Fitting an antibody to the strands and loops of a thioesterase

The site on this acyl-CoA thioesterase from Burkholderia ubonensis poses a problem of mixed chemistry. Its strands and loops set greasy side chains beside charged ones and beside backbone groups available for hydrogen bonding. A binder has to cover the nonpolar parts without leaving polar atoms stranded, cut off from water and short of partners.

The target sequence is: MKQGTILNISRRLVMSKDLNGSHRLFGGTILSWIDEQAYVEAISLLDADNVVTRYISEVEFISGAKVGDVVEVRTVFCKTGRTSITLKVEVFNFTTQKVIATANEVVMVNVDKSGLPLMCKQPHPSVNNDAS

The starting binder is an antibody Fv, with these heavy-chain and light-chain variable domains: VH: QVQLQQSDAELVKPGASVKISCKASGYTDNDYVMHWVKQKPEQGLEWIGYIIMWNGSSKYNEKFKGKATLTADKSSSTAYMQLNSLTSEDSAVYFCKMEGQPYWGQGTTLTVSS VL: DIVMTQSQKFMSTSLGNRVSVTCKASQNIGDVLAWFQQKPGQSPKTLIYSASRRASGVPDRFTGSGSGTDFTLTINNVQSEDLAEYFCQQNIFLKATFGGGTKLEIK

The two are predicted to dock like this:
Amino acid sequence: MKQGTILNISRRLVMSKDLNGSHRLFGGTILSWIDEQAYVEAISLLDADNVVTRYISEVEFISGAKVGDVVEVRTVFCKTGRTSITLKVEVFNFTTQKVIATANEVVMVNVDKSGLPLMCKQPHPSVNNDAS
Amino acid sequence: QVQLQQSDAELVKPGASVKISCKASGYTDNDYVMHWVKQKPEQGLEWIGYIIMWNGSSKYNEKFKGKATLTADKSSSTAYMQLNSLTSEDSAVYFCKMEGQPYWGQGTTLTVSS
Amino acid sequence: DIVMTQSQKFMSTSLGNRVSVTCKASQNIGDVLAWFQQKPGQSPKTLIYSASRRASGVPDRFTGSGSGTDFTLTINNVQSEDLAEYFCQQNIFLKATFGGGTKLEIK
């Protein structure tokens, strides 16, 4: 799978609970959307029963939204490891066609019931573009 | 009706710097991104970078890091691009373009003459 | 980087005809695709965004289609004012790349 491939897109409605008094999405709401979509994609690509978020990079907050806007959460492939996947996530306002926020590195890890890293259940040809 | 008005054409000597402006009239909300694009005569379009108007944060195409500097004046809804250490390769038409909207500036022709 | 390819540099057609301009992305970009029109000596004008949505003021004879890697701009009932160059563009993560352009001649 090529780096930069769009993997999954989800859409959701902006509701009044999602906005602060200055017409901006709460940063925590944006982070929850990023984390949720990364979780969904990681479950699928790693064939995992459970994953945890290891790392979310700096999130750049670019523009806002209004109640009733439709938001797309776009997940983009970066790389896979033995137990993990690294993604980029773009939060995009489909209604206004403006980018709301970006996270350039989100790392999700396949884990067992104890929370320890677990290798993928199915052997996959690893794409090793990692210099380490 | 929104319009992007760019500054006038420039004729400059190699080694100089130039600052091109792009003013958004009829659009006072700074909740947008301004892109800058280069077009050499009879050639395609090349993305330079963007600036987030409300906070002044910018990102650049790697080819233009050190060449271009993007700034914004929120009070006047004006974006600026400074081009440094000009050479004949910088002779082109430069456009501003508002993200997510159909608005392009009219273009600013830069001629770098030896 | 995502490469946008317009394999036809030139196209010729007659008034009233239907013409299709194609664009191919080097990887799946969903519907994150715009089309621009540029007449000689003018700035580009946005025709289509999100692969298929017409910008304000763009005539219905312009339609965009496709998703993923293959995209088409269709011009129905070609008019004399459609003499221009047409570019596709993607900009996921605000990093824009442009197709090489297709010049439409009307004869």

Numbering runs sequentially along each chain, rather than by an antibody scheme. Every structure and change in binding here is computed, and none is measured in a laboratory.

At the outset, the heavy-chain loops meet the target's E60 to G64 stretch and K98. The light-chain loops reach the target's N-terminal segment and the strands bearing V76, E90 and T102. Each variant is built on, and compared with, the best design so far, called the incumbent.

Could you say whether light-chain L94W, in CDR-L3, is a favourable change in the model?

Prediction: No, unfavourable. The leucine rests on the target's V99, and tryptophan extends that contact to I62 and T102. Elsewhere some packing is gained, but hydrogen bonds to the target's K2, Q3 and K98 disappear while another forms to G4. The larger ring may shift the antibody's seating, so covering more surface need not help.

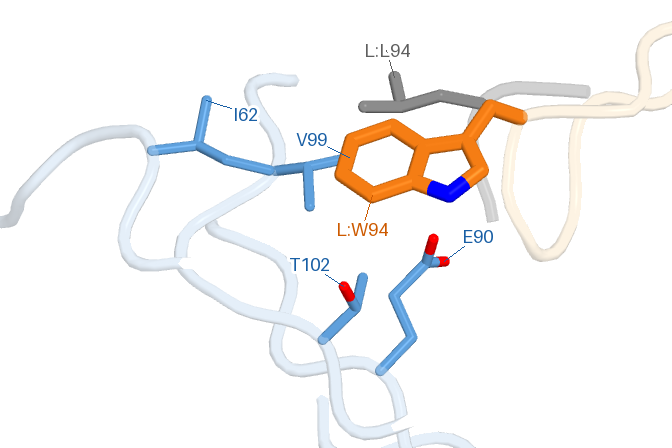
Light-chain L94W beside target I62, E90, V99 and T102, with the old side chain gray, the new one orange and the target's residues blue. Here and below, any dashes link polar atoms that lie close in one sampled model; some don't hold up in repeat predictions, and the text doesn't count them.

Is the modelled effect of light-chain Y49S together with L94N positive, negative or null?

Prediction: Negative. Light-chain position 49, in the framework, still touches the target's Q97, and position 94 still touches V99. The partners are the same, but a small serine and a polar asparagine probably cover them less well than an aromatic ring and a leucine. Neither mutation can be blamed alone.

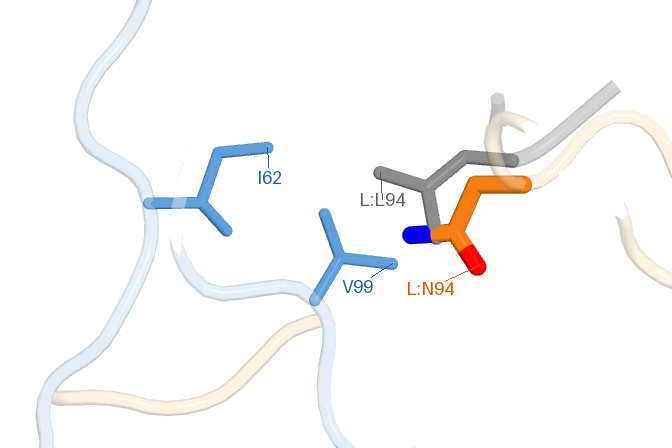
Light-chain L94N with target I62 and V99.

Which better describes the heavy-chain W54N variant: a stronger predicted binder than the incumbent, or a weaker one?

Prediction: A weaker one. This CDR-H2 tryptophan hydrogen bonds to the backbone of the target's I62, whereas asparagine only grazes F61 and I62. Nearby, heavy-chain S57 loses its hydrogen bond to the target's E60. Asparagine can donate a hydrogen bond too, but seems too short to do so here.

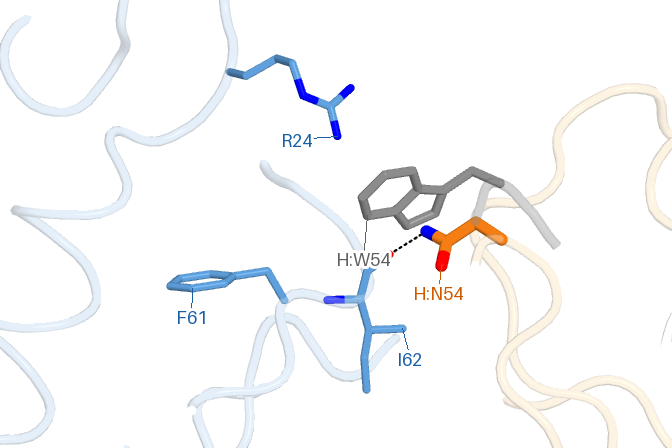
Heavy-chain W54N with target R24, F61 and I62.

Is the computed binding improved by light-chain F93N?

Prediction: It appears not; binding worsens greatly. The phenylalanine, in CDR-L3, lies against the target's V76, K88, V89, E90 and T102, and its backbone hydrogen bonds to E90. With asparagine, no reliable bound arrangement emerges. Even lysine and glutamate have nonpolar stems, so this patch is probably greasier than its residue names suggest, and a small amide is a poor cover for it.

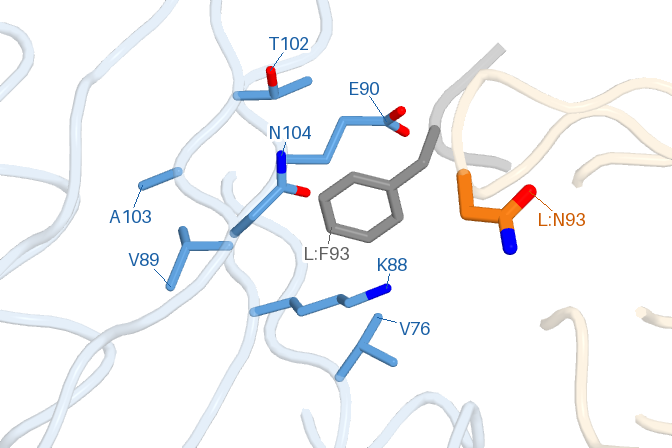
Light-chain F93N laid onto the earlier design's pose, with target V76, K88, V89, E90 and T102.

Is any binding benefit expected from heavy-chain W54S?

Prediction: None. It is a liability. Serine keeps no lasting contact with the target, so the hydrogen bond to the I62 backbone goes unreplaced. As with asparagine, a short polar side chain apparently cannot span the gap.

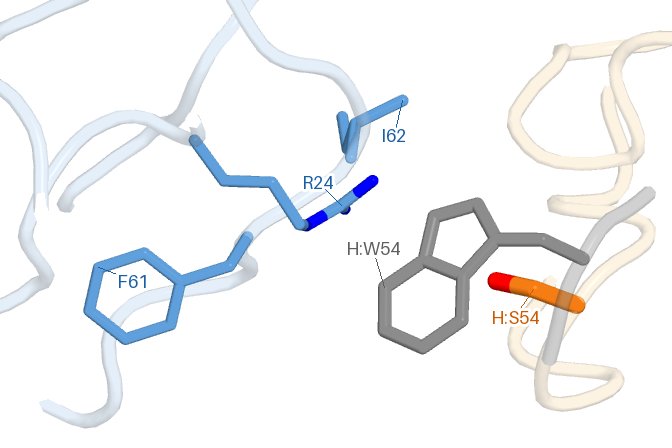
Heavy-chain W54S with target R24, F61 and I62.

Would you call heavy-chain W54Y a favourable mutation for modelled binding?

Prediction: No, strongly unfavourable. Tyrosine keeps an aromatic ring and a hydrogen bond donor, yet the complex can no longer be placed with confidence. Its hydroxyl points differently from tryptophan's ring NH, which may matter, but there are no dependable contacts to explain why it fares so much worse than even the short side chains.

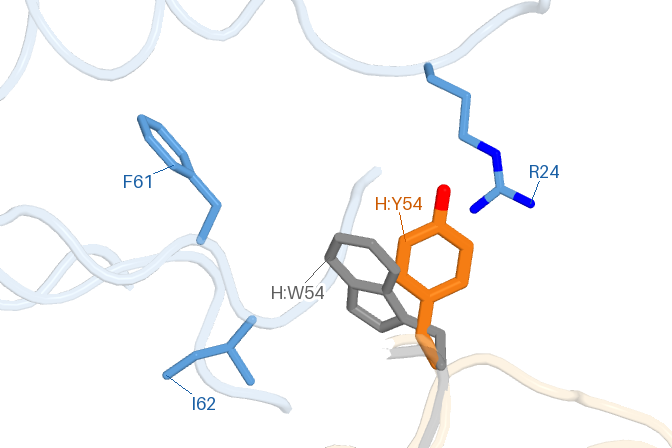
Heavy-chain W54Y with target R24, F61 and I62.

Does light-chain F93K have a positive, negative or null effect on predicted affinity?

Prediction: Negative, by a wide margin. Lysine might seem a partner for the target's E90, but the model finds no convincing way to dock this variant. The mutation would bring a positive charge close to the target's K88 and onto the surface that phenylalanine covers. Together with the asparagine result, this suggests a need for a nonpolar side chain.

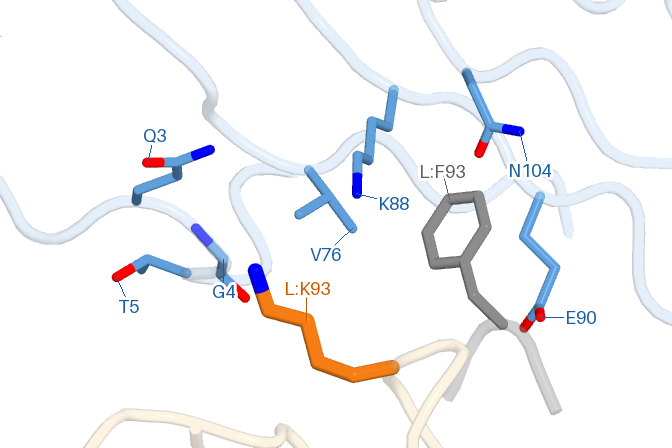
Light-chain F93K laid onto the earlier design's pose, with target residues including V76, K88, E90 and N104.

Is the heavy-chain W54K variant expected to bind more strongly than the incumbent, or more weakly?

Prediction: More weakly. Lysine does reach the target, hydrogen bonding to the backbone of F61 and I62 and lying against I62. Across the interface, however, light-chain S26, Q27 and N28 lose their hydrogen bonds to the target's K2, Q3 and I6. Reach alone is evidently not enough, and tryptophan's rigid shape may help seat the whole antibody.

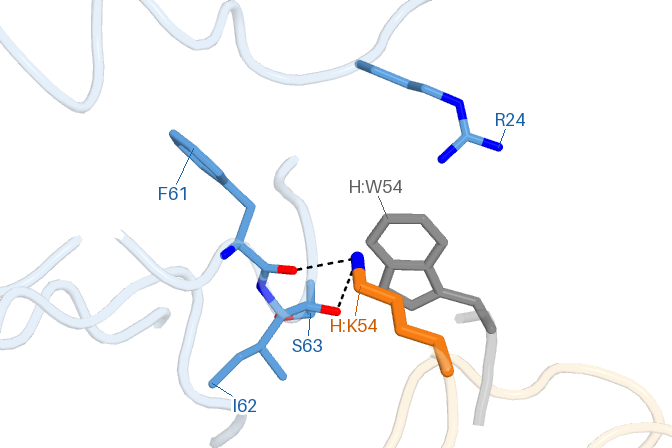
Heavy-chain W54K with target R24, F61, I62 and S63.

Do heavy-chain I52W and W54R together improve this binder in the model?

Prediction: It appears not; binding is far worse. Heavy-chain I52 normally fits against the target's E60 and I62, and the double mutant has no trustworthy bound structure. A bulky ring may crowd that spot, or arginine may be a poor stand-in for heavy-chain W54; the two effects cannot be separated.

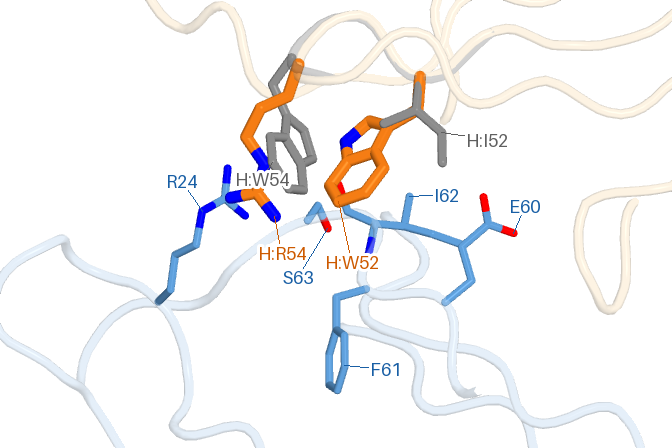
Heavy-chain I52W and W54R laid onto the earlier design's pose, with target R24, E60, F61, I62 and S63.

Any binding benefit from heavy-chain E99Q?

Prediction: Yes, a predicted benefit. This CDR-H3 glutamate only brushes the target's Q97, while glutamine hydrogen bonds to the backbone of Q97 and V99. Heavy-chain Q101 also gains a hydrogen bond to the backbone of the target's T96. The likely reason is that an amide can donate to backbone carbonyls, which a charged carboxylate cannot, and costs less to pull out of water. This variant becomes the incumbent.

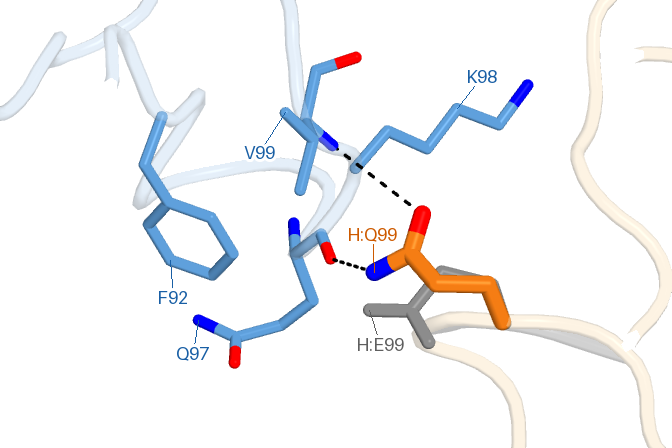
Heavy-chain E99Q with target F92, Q97, K98 and V99.

Could you say whether light-chain F93L is favourable for computed binding?

Prediction: Yes, favourable. Leucine gives up the contact with the target's V89 but still covers V76, K88, E90 and T102, and the backbone hydrogen bond to E90 survives. Elsewhere, heavy-chain D29 gains a salt bridge to the target's K98 as heavy-chain D31 loses its backbone hydrogen bond there, and light-chain K95 comes near the like-charged K88 of the target. These mixed changes do not clearly explain the gain, but the patch seems to need nonpolar bulk more than an aromatic ring. The mutation joins heavy-chain E99Q in the new incumbent.

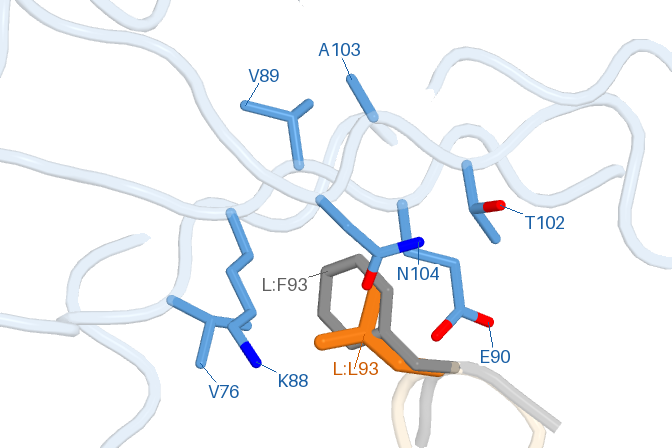
Light-chain F93L with target V76, K88, V89, E90 and T102.

Is the effect of light-chain N28K on modelled affinity positive, negative or null?

Prediction: About null. This CDR-L1 residue pairs with the target's I6 backbone to backbone, and lysine does just the same. A bond made by the main chain can be indifferent to the side chain attached. The incumbent stays.

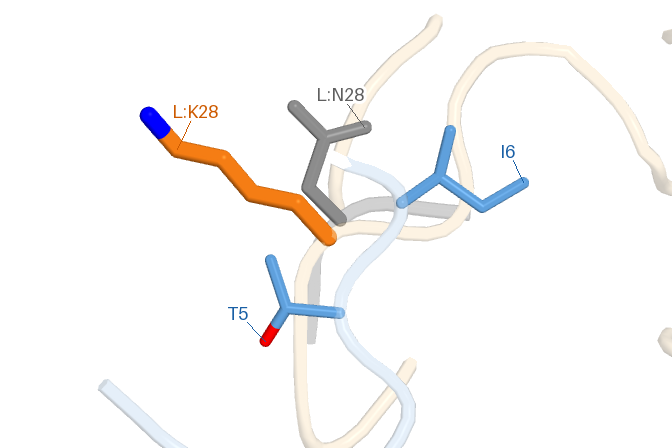
Light-chain N28K with target T5 and I6.

Which better describes light-chain I92H: stronger predicted binding than the incumbent's, or weaker?

Prediction: Much weaker. The isoleucine, in CDR-L3, sits against the target's I6. Histidine touches both I6 and V76, but neighbouring light-chain L93 loses its contact with the target's T102. A flat, polar ring probably suits these aliphatic partners poorly and may dislodge the leucine next door.

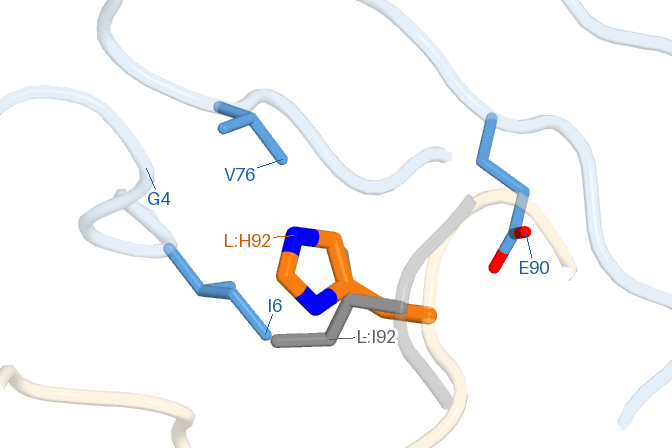
Light-chain I92H with target G4, I6, V76 and E90.

Is the modelled binding improved by heavy-chain S57T?

Prediction: It appears not; little changes. In the incumbent, this CDR-H2 serine makes only glancing contact with the target's E60, and threonine fits more closely against it. Heavy-chain V33 gains contact with the target's I62, while the salt bridge from heavy-chain D29 to the target's K98 is lost. The changes may simply cancel, and the serine is kept.

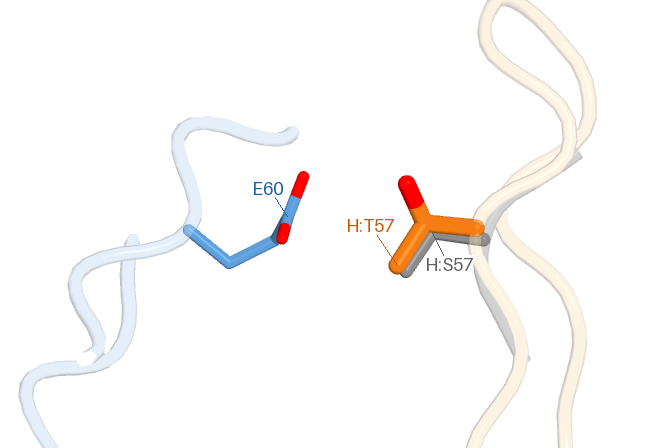
Heavy-chain S57T with target E60.

Is any binding benefit computed for heavy-chain D31G combined with G100N?

Prediction: None. The pair is a liability. The CDR-H1 aspartate leans on the target's S63 and forms a salt bridge with K98, both of which glycine only skims. In CDR-H3, the new asparagine presses against the target's F92 and Q97, where glycine hardly made contact, but adjacent heavy-chain Q99 loses its hydrogen bonds to the target's backbone. The missing charge, crowding in CDR-H3, or both could be responsible.

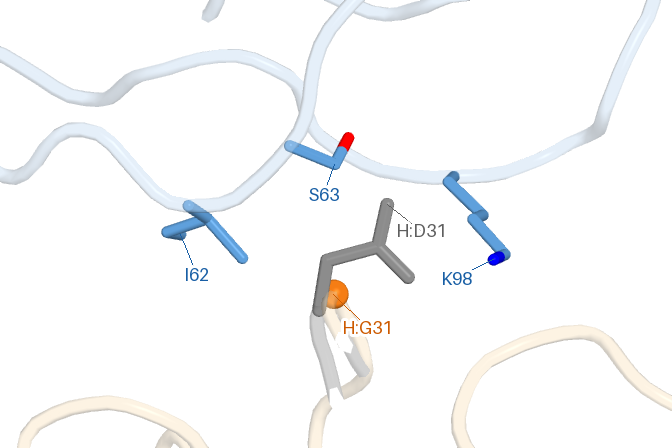
Heavy-chain D31G with target I62, S63 and K98.

Would you call light-chain N28D together with I29M a favourable change in the model?

Prediction: Yes, favourable. Aspartate preserves the backbone pairing with the target's I6, and methionine settles against I6, which isoleucine scarcely reached. Heavy-chain Y50 also gains a hydrogen bond to the target's E60, while light-chain Q27 and I92 gain contact with the target's G4 and R74, respectively. Methionine's longer, flexible side chain is a plausible contributor, but neither mutation is tested alone. Both enter the incumbent.

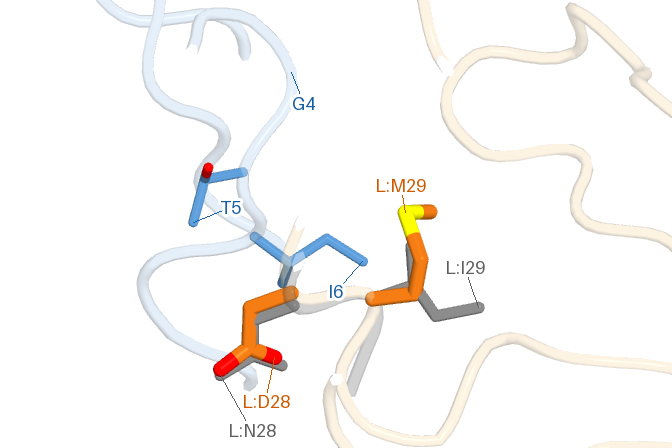
Light-chain N28D and I29M with target G4, T5 and I6.

The best design overall carries heavy-chain E99Q and light-chain N28D, I29M and F93L. It is predicted to bind far better than the start, and its interface is modelled with confidence.

Its sequences are: VH: QVQLQQSDAELVKPGASVKISCKASGYTDNDYVMHWVKQKPEQGLEWIGYIIMWNGSSKYNEKFKGKATLTADKSSSTAYMQLNSLTSEDSAVYFCKMQGQPYWGQGTTLTVSS VL: DIVMTQSQKFMSTSLGNRVSVTCKASQDMGDVLAWFQQKPGQSPKTLIYSASRRASGVPDRFTGSGSGTDFTLTINNVQSEDLAEYFCQQNILLKATFGGGTKLEIK

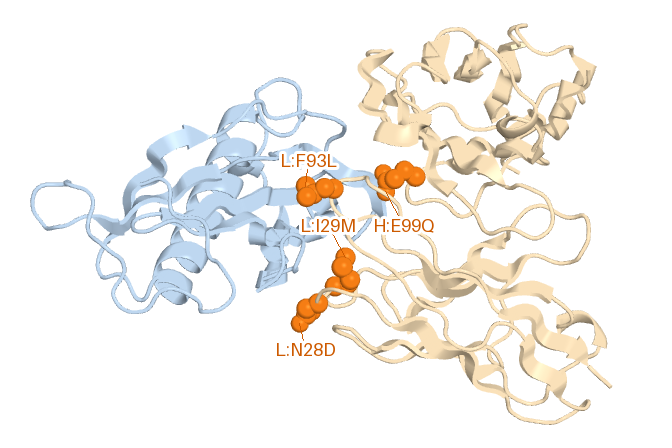
The whole final complex, with the target pale blue, the binder pale orange and the side chains that differ from the start as orange spheres.

What does this target want from a binder? The predictions favour nonpolar side chains over its I6, V76, V99 and the stems of K88 and E90. That means isoleucine at light-chain 92 and leucine at light-chain 93 and 94, with methionine at light-chain 29 supported only alongside aspartate at 28. They disfavour histidine at light-chain 92, asparagine or lysine at 93, and tryptophan at 94.

Along the target's backbone, the predictions favour well-placed donors: tryptophan at heavy-chain 54, which outperforms every replacement tried, and glutamine rather than glutamate at heavy-chain 99. The modelled interface also pairs heavy-chain D29 and D31 with the target's K98, and heavy-chain K59 with its E60. Heavy-chain D31, I52 and G100 and light-chain Y49 seem best left alone, though each is changed only as part of a pair. Light-chain 28 and heavy-chain 57 look more forgiving. Throughout, extra contact at one position is no guarantee of a predicted gain, especially when established contacts elsewhere give way.